# Mutations in an antibody Fv designed against ribosome-binding factor A

Target, ribosome-binding factor A: MGRNYRQGRLGEEIKKCISGYLLNGIKDPRLSARIITISAVEVSSDGSYATVYFTPLTLSDEDSREVAKEVLTAFNSAKGLFRTKISHDIKLRHAPELNFKLDSSMEYGRHIDEIIDGFNKPEGNKND

Starting Fv: VH: QVQLQESGPGLVKPSQTLSLTCSFSGFPLTDFIVGLGWIRQPSGKGLEWLAYIFWSDHASYNPSLKSRLTISKDTSKNQVSLKITSVTAADTAVYFCARRIGRHLIYWGQGTLVTVSS VL: DIQMTQSTSSLSASVGDRVTITCRASQRISKNLAWYQQKPGKAVKLLIYYANRLLSGVPSRFSGSGSGTDYTLTISSLQQEDFATYFCQQYYDNPFTFGQGTKLEIK

Here is the predicted structure of the unmutated complex.
């Protein structure tokens, strides 16, 4: 709690920043065309590094390993954009170096089409 | 079962504030990938995005309308509300609540008609 | 803002016809495009996202294609329930804008 409280709060702010950028700003189609969950951001004790855990949601007919590799490649190629966004939004003089990792422990073991099917009930039951 | 239900005043006089409420069930608004928002359709015209609000209370507004729009949520009531100030006849439309998952508008309510008339 | 143009506002067709609806973006949108179906008195329905990915539960006669600025929705054999208005939407850049719609009517 003590010495790590400031870094925990920074991790949460970075998580919100990255998540918002994925939802509304990033233009790389490997990132923008997918639903990608950021589960945690862990900032080093000196604030120089941040590990960003992510899980892309996939369709049931997709190879999730191949999708994760593609998304990781896209995150790594976009590190500069994310660091700039973090520095600007959180007003940091020096944004941490980012390390993106797949979070295999994520609760999102379900595929996007399964999540959609849970919501895709017929509108107005009267029509069916 | 997921449900979205718009509620609005039906008729609003010019210069007043239009208040809309979306009541939802069957999902929590606490998931990072989920947002709720508002789209409108004037009679015989196209769809216009208005605003979205996410789990984090971040809001995104249509820039052309931002000065008149306020979106808010009440997670204890499972409601998202939109206010539009200083309405005119141009604000007459069917107003839809929609669930946004990622960048996709996957589930829409049936809409509620609001008429702005003296 | 990215403008989405559906050049045909109304299209007449018969049951069984193959129908193609087009949508053009004012700039490249990298397949960040969705198609929606709107029927009177019913909720708007997502059909296709990422230009060509069919949502679960949508009939296989619907398909999407395109890249860059030019996108199409195709209905391979039109059914009675397919008479509706169809909208494209880009989600590449805010504001996420819609085409003006193409109304598909019975000939």
């Amino acid at each position: 709690m003590g010495r790590n409280y400031r870094q925990g709060r920074l991790g949460e702010e970075i998580k919100k920043c990255i998540s918002g950028y994925l939802l509304n700003g990033i233009k790389d189609p490997r990132l923008s065309a997918r639903i990608i969950t950021i589960s945690a951001v862990e900032v080093s004790s000196d604030g120089s590094y941040a590990t960003v855990y992510f899980t892309p949601l996939t369709l049931s007919d997709e190879d999730s390993r191949e999708v994760a590799k593609e998304v990781l490649t896209a995150f790594n190629s976009a590190k500069g954009l994310f660091r700039t966004k973090i520095s600007h939004d959180i007003k940091l003089r020096h944004a941490p170096e980012l390390n993106f990792k797949l979070d295999s422990s994520m609760e999102y073991g379900r595929h996007i089409d399964e999540i959609i099917d849970g919501f895709n009930k017929p509108e107005g039951n009267k029509n069916d | 079962q997921v449900q979205l239900q718009e509620s609005g005043p039906g008729l609003v006089k010019p210069s007043q504030t239009l208040s809309l409420t979306c009541s939802f069930s069957g999902f929590p608004l606490t998931d990072f990938i989920v947002g709720l928002g508002w789209i409108r359709q004037p009679s015989g015209k196209g769809l216009e995005w208005l605003a979205y609000i996410f789990w984090s209370d971040h809001a995104s507004y249509n820039p052309s309308l931002k000065s008149r729009l306020t979106i808010s949520k009440d997670t204890s009531k499972n409601q998202v509300s939109l206010k539009i100030t200083s309405v005119t006849a141009a604000d007459t439309a069917v107003y839809f609540c929609a669930r946004r998952i990622g960048r996709h508008l996957i589930y829409w309510g049936q809409g509620t008609l609001v008429t702005v008339s003296s | 803002d990215i403008q989405m143009t559906q050049s045909t506002s109304s299209l007449s067709a018969s049951v069984g016809d193959r129908v193609t609806i087009t949508c053009r973006a004012s700039q490249r949108i990298s397949k960040n495009l969705a198609w929606y179906q709107q029927k009177p008195g019913k909720a708007v329905k997502l059909l296709i996202y990422y230009a060509n990915r069919l949502l679960s539960g949508v009939p296989s006669r619907f398909s999407g294609s395109g890249s860059g600025t030019d996108y199409t929705l195709t209905i391979s054999s039109l059914q009675q329930e397919d008479f509706a208005t169809y909208f494209c939407q880009q989600y590449y850049d805010n504001p996420f804008t819609f085409g003006q719609g193409t109304k598909l009517e019975i000939k």

The starting Fv covered a site running from target Leu23, Lys27 and Ser32, past the hydrophobic Ile35, Ile116 and Phe119, to a loop bearing Leu59 and Glu62. All structures and binding effects described here were computed, and none was measured in a laboratory.

Numbering is sequential along each chain rather than by an antibody scheme. Antibody residues are labelled heavy-chain or light-chain, and all others belong to the target. Each variant was compared with the baseline, the best design up to that point.

## Light-chain Arg53 to Asn

Light-chain Arg53, in CDR-L2, lay against Leu59 and formed a salt bridge with Glu62, although it also sat near the like-charged Arg34. The mutation brought a large predicted loss, and the complex could not be modelled with confidence. The salt bridge, which a short, neutral asparagine cannot form, probably outweighed any repulsion.

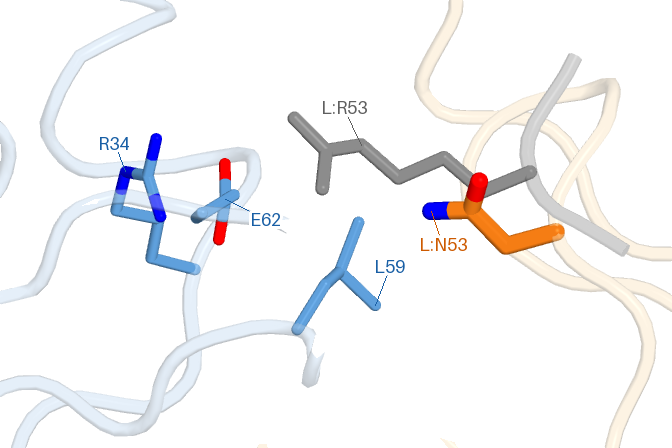
Light-chain Arg53 (gray) to Asn (orange), with target Arg34, Leu59 and Glu62 in blue. Each close-up shows one of several predicted models, with close polar atoms joined by dashes; the text counts only contacts that most of the models share.

## Heavy-chain His58 to Asp, Arg103 to Val and Tyr107 to Trp; light-chain Ser30 to Val

Heavy-chain Arg103, in CDR-H3, hydrogen-bonded to the backbone of Leu22, Leu23 and Ile26. Heavy-chain His58 grazed Lys16, heavy-chain Tyr107 met Asn120, and light-chain Ser30 touched Pro29. The variant ranked far worse and had no reliable placement. Valine cannot donate side-chain hydrogen bonds, a plausible cause, though not one tested alone.

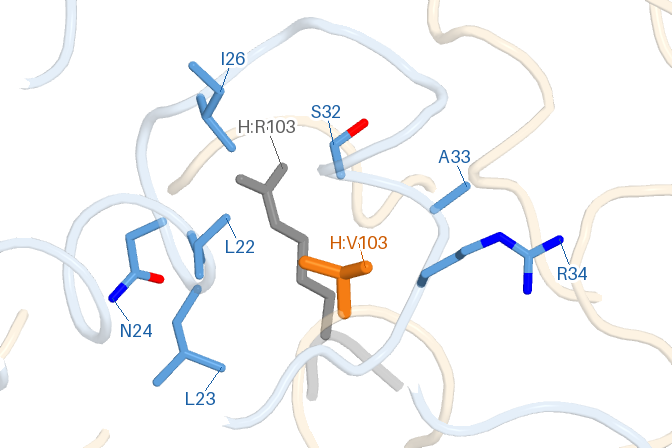
Heavy-chain Arg103 to Val, overlaid on the baseline pose beside target Leu22, Leu23 and Ile26.

## Heavy-chain Asp31 to Tyr; light-chain Tyr49 to Lys, Ser56 to Lys and Asp93 to Asn

Heavy-chain Asp31 had no stable partner. Light-chain Tyr49 touched Leu59, light-chain Ser56 hydrogen-bonded to Asp117, and light-chain Asp93 formed a salt bridge with Lys27. The combination was predicted to be damaging, and its binding geometry was uncertain. Disrupting those polar pairings may have contributed.

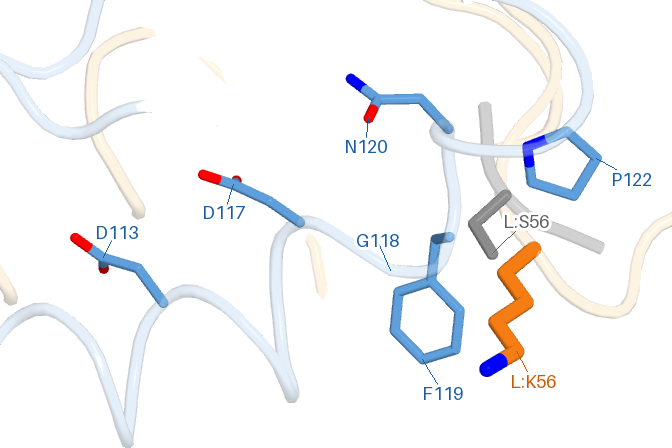
Light-chain Ser56 to Lys near target Asp113, Asp117 and Asn120.

## Heavy-chain Trp55 to Gly, His58 to Ile and Ile101 to Leu; light-chain Leu55 to Gln

Heavy-chain Trp55 and His58, in CDR-H2, only brushed Lys16. Heavy-chain Ile101, in CDR-H3, rested on Ile35 and Phe119, and light-chain Leu55 on Ile116. This variant ranked better and became the baseline.

In a shifted pose, heavy-chain Leu101 additionally reached Ile115, heavy-chain Ile58 and Phe32 lay against Lys16, and heavy-chain Asp31 hydrogen-bonded to His111. Some packing elsewhere on Ile116 and Phe119 was lost. A better fit of the aliphatic side chains may explain the result, but no single mutation could be credited.

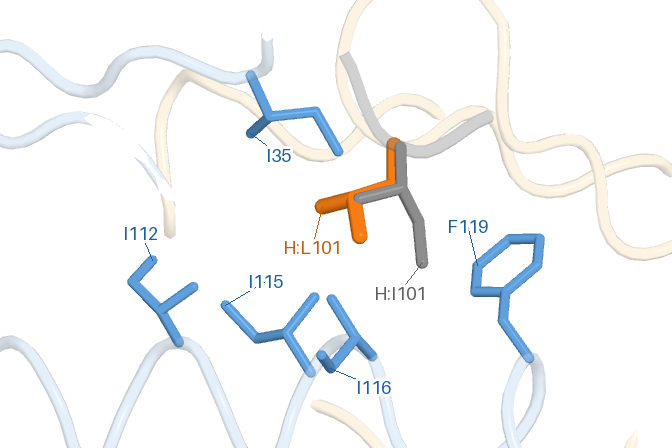
Heavy-chain Ile101 to Leu among target Ile35, Ile115 and Phe119.

## Heavy-chain Thr30 to Asn, Asp31 to Glu, Leu101 to Ile and His104 to Ile

Heavy-chain Thr30 made no lasting contact, while heavy-chain Asp31 engaged His111 and Ile115, and heavy-chain Leu101 and His104 both touched Ile35. The variant was predicted to bind more weakly. Heavy-chain Glu31 found a salt bridge with Arg110, but neither new isoleucine reached Ile35. The added charge pair apparently did not compensate for the lost packing.

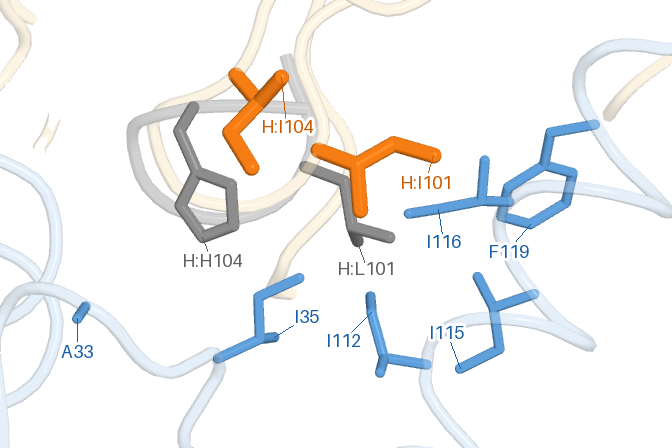
Heavy-chain Leu101 to Ile and His104 to Ile, with target Ile35, Ile115 and Phe119.

## Heavy-chain His104 to Ile and Ile106 to Asp; light-chain Tyr91 to Ser

Heavy-chain His104 touched Ile35, heavy-chain Ile106 lacked a steady partner, and light-chain Tyr91 skimmed Ser32 and Ala33. The mutations gave a predicted gain and were carried forward.

None of the new side chains contacted the target consistently, so the benefit was probably indirect. The Fv shifted, bringing heavy-chain Phe27, Ile33 and Ile58 onto target Phe119, Ile35 and Leu23, respectively, while giving up the hydrogen bond to His111.

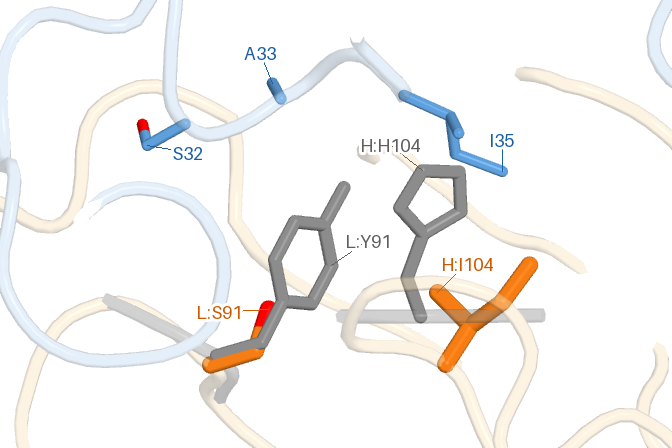
Heavy-chain His104 to Ile and light-chain Tyr91 to Ser, with target Ser32, Ala33 and Ile35.

## Heavy-chain Phe27 to Trp and Arg100 to Met; light-chain Asn32 to Leu

Heavy-chain Phe27 lay against Phe119. Heavy-chain Arg100 hydrogen-bonded to the Leu23 backbone, and light-chain Asn32 to Ser32. The variant ranked worse. Both new heavy-chain residues disengaged, while light-chain Leu32 settled against Ser32 and Ala33. Losing the arginine's backbone bond may have cost more than new hydrophobic contacts returned.

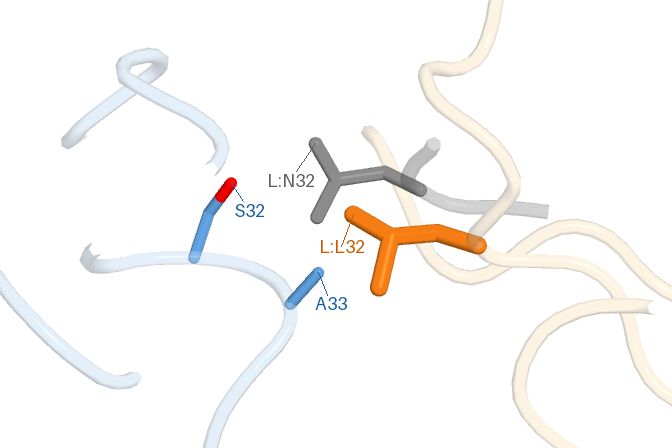
Light-chain Asn32 to Leu beside target Ser32 and Ala33.

## Heavy-chain Gly102 to Lys; light-chain Tyr50 to Glu and Tyr92 to Asp

Heavy-chain Gly102 lightly touched Leu23 and Ile35. Light-chain Tyr50 covered Ala33 and Arg34, and light-chain Tyr92 lay along Lys27. A large predicted loss followed, with no dependable model of the complex. Lysine may have crowded a hydrophobic surface, and the acids may have been poor substitutes for aromatic packing despite their basic neighbours.

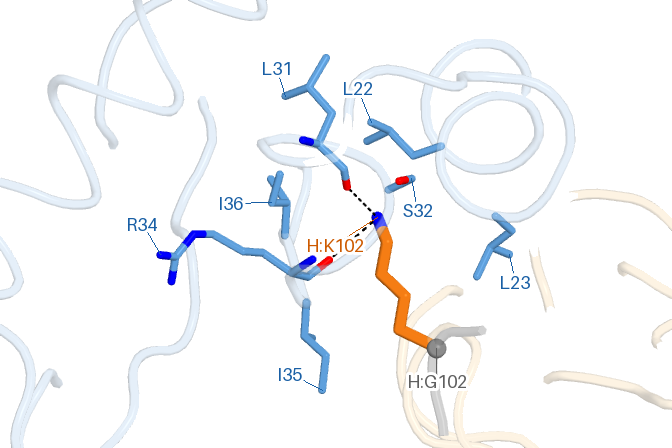
Heavy-chain Gly102 to Lys near target Leu23, Arg34 and Ile35.

## Heavy-chain Asp106 to Val; light-chain Asn32 to Leu and Phe96 to Trp

Heavy-chain Asp106 had no regular contact, light-chain Asn32 hydrogen-bonded to Ser32, and light-chain Phe96 grazed Leu23 and Asn24. The set was predicted to be tolerated, ranking about level, and the baseline stayed unchanged. Light-chain Leu32 again exchanged a hydrogen bond for packing, which suggested that the heavy-chain mutations accompanying it earlier had caused that variant's loss.

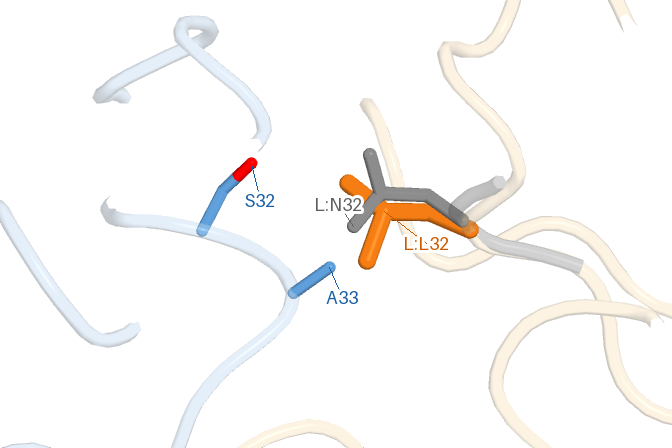
Light-chain Asn32 to Leu, with target Ser32 and Ala33.

## Light-chain Tyr49 to Asp

This framework tyrosine made only marginal contact with Leu59. Its replacement ranked worse. The aspartate found no partner, light-chain Tyr50 left Arg34, and light-chain Arg53 lost a salt bridge with Asp61 while gaining a hydrogen bond to the Ala33 backbone. The ring may therefore have helped to position neighbouring CDR-L2 residues.

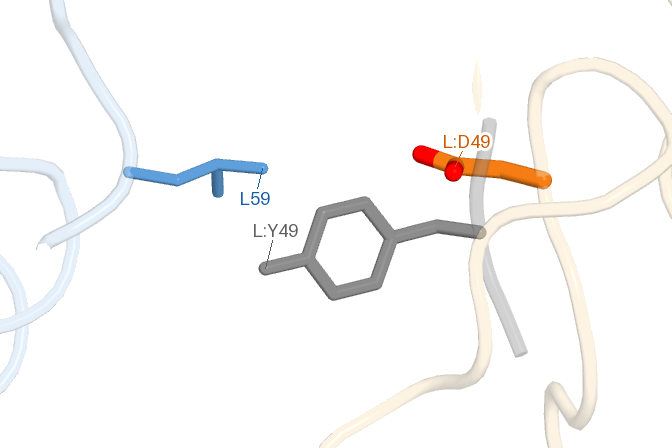
Light-chain Tyr49 to Asp near target Leu59.

## Heavy-chain Val34 to Leu and Arg100 to Glu; light-chain Phe96 to Gln

Heavy-chain Val34 touched Phe119, heavy-chain Arg100 bonded to the Leu23 backbone, and light-chain Phe96 brushed Leu23 and Asn24. Weaker binding was predicted. Heavy-chain Leu34 retained Phe119 in a shifted pose, but the other new residues made no stable contact. Glutamate cannot donate a hydrogen bond to a backbone carbonyl, so this result, like that with methionine, pointed to a need for arginine.

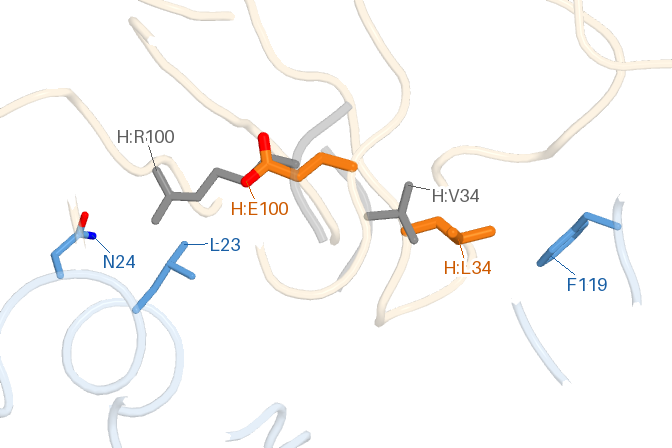
Heavy-chain Val34 to Leu and Arg100 to Glu, with target Leu23, Asn24 and Phe119.

## Heavy-chain Phe32 to Asp

Heavy-chain Phe32, in CDR-H1, lay across Lys15, Lys16 and Ser19. The mutation was predicted to be damaging. Aspartate hydrogen-bonded to Ser19 but paired with neither lysine. This helix face seemed to favor a broad ring against the lysines' aliphatic stems over a short acid.

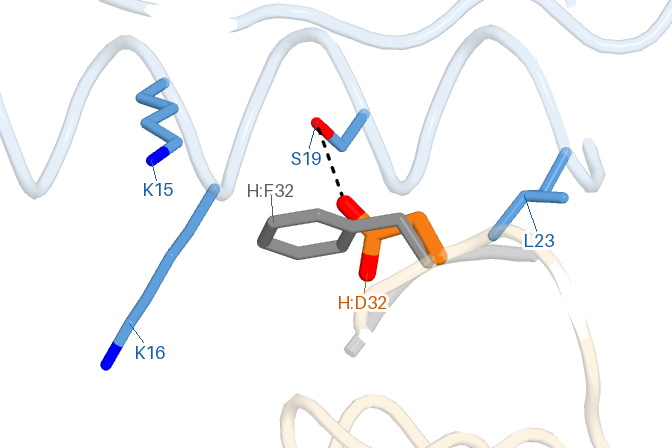
Heavy-chain Phe32 to Asp beside target Lys15, Lys16 and Ser19.

## Heavy-chain Ile58 to His, Leu101 to Ile and Ile104 to His

These mutations restored starting residues. Heavy-chain Ile58 had spanned Lys16, Ser19, Gly20 and Leu23, heavy-chain Leu101 had touched Ile35 and Ile116, and heavy-chain Ile104 had no steady partner. The variant ranked worse. Heavy-chain His58 met Gly20 and hydrogen-bonded to Asn24, while heavy-chain Ile101 touched only Ile112. Reduced packing at both positions was a likely contributor.

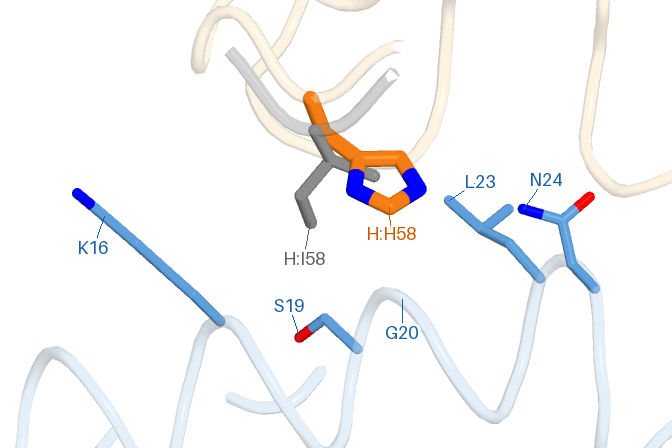
Heavy-chain Ile58 to His along target Lys16, Gly20 and Asn24.

## Heavy-chain Ile33 to Val

Heavy-chain Ile33, in CDR-H1, rested on Ile35 and Thr37. The variant was predicted to bind more tightly and became the baseline. Valine kept both contacts, heavy-chain Asp31 and Val34 reached Ile115, and heavy-chain Leu101 regained Phe119, although heavy-chain Phe27 and Ile58 lost some packing. The smaller side chain perhaps let the loop settle closer to the Ile115 helix.

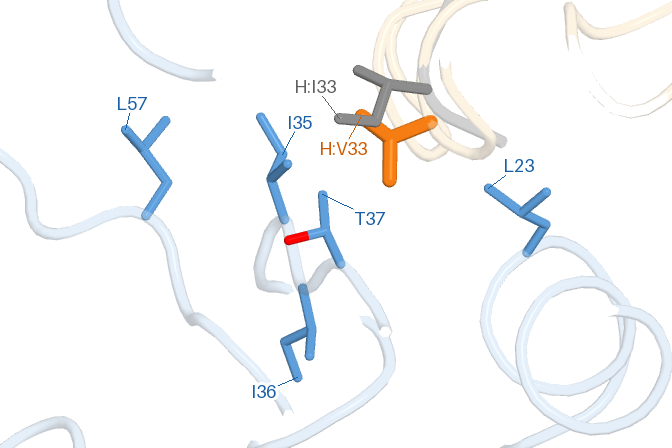
Heavy-chain Ile33 to Val beside target Ile35 and Thr37.

## Heavy-chain Val33 to Ile and Leu101 to Ile; light-chain Asp93 to Asn and Phe96 to Tyr

Heavy-chain Val33 and Leu101 shared Ile35, light-chain Asp93 paired with Lys27, and light-chain Phe96 skimmed Leu23 and Asn24. This variant ranked far worse. The pose shifted, neither isoleucine touched Ile35, the Lys27 salt bridge disappeared, and heavy-chain Arg100 lost its backbone bond. These losses probably acted together.

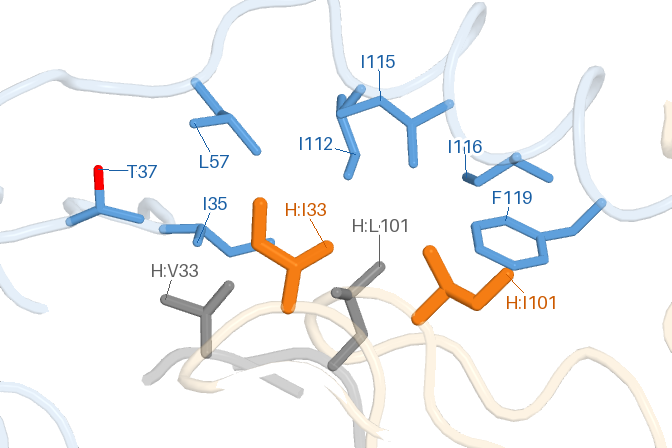
Heavy-chain Val33 to Ile and Leu101 to Ile, with target Ile35, Thr37, Ile115 and Phe119.

## The final design

The best design was the baseline established by heavy-chain Ile33 to Val, and it ranked far better than the start. It also carried heavy-chain Trp55 to Gly, His58 to Ile, Ile101 to Leu, His104 to Ile and Ile106 to Asp, with light-chain Leu55 to Gln and Tyr91 to Ser. Its interface was predicted with confidence.

Final Fv: VH: QVQLQESGPGLVKPSQTLSLTCSFSGFPLTDFVVGLGWIRQPSGKGLEWLAYIFGSDIASYNPSLKSRLTISKDTSKNQVSLKITSVTAADTAVYFCARRLGRILDYWGQGTLVTVSS VL: DIQMTQSTSSLSASVGDRVTITCRASQRISKNLAWYQQKPGKAVKLLIYYANRLQSGVPSRFSGSGSGTDYTLTISSLQQEDFATYFCQQSYDNPFTFGQGTKLEIK

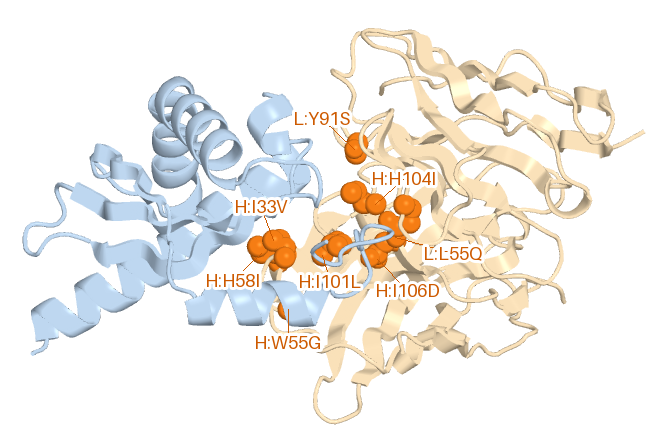
The final complex, with the target pale blue, the Fv pale orange and side chains that differ from the start as orange spheres.

## What the target wanted from a binder

The predictions favored closely fitted aliphatic side chains against Ile35 and the surface from Ile115 to Phe119: valine at heavy-chain 33 and, on evidence from combined mutations only, leucine at heavy-chain 101. The helix face around Lys16 suited nonpolar residues, namely heavy-chain Phe32 and probably heavy-chain Ile58.

Around this packing, the favored designs kept heavy-chain Arg100 and Arg103 as donors to the backbone around Leu23, light-chain Arg53 opposite Asp61 and Glu62, and light-chain Asp93 opposite Lys27. Of these, only light-chain Arg53 was tested alone. The predictions argued against removing these charges, against replacing heavy-chain Phe32 or light-chain Tyr49 with an acid, and, less certainly, against acids at light-chain 50 and 92 or a long, charged residue at heavy-chain 102.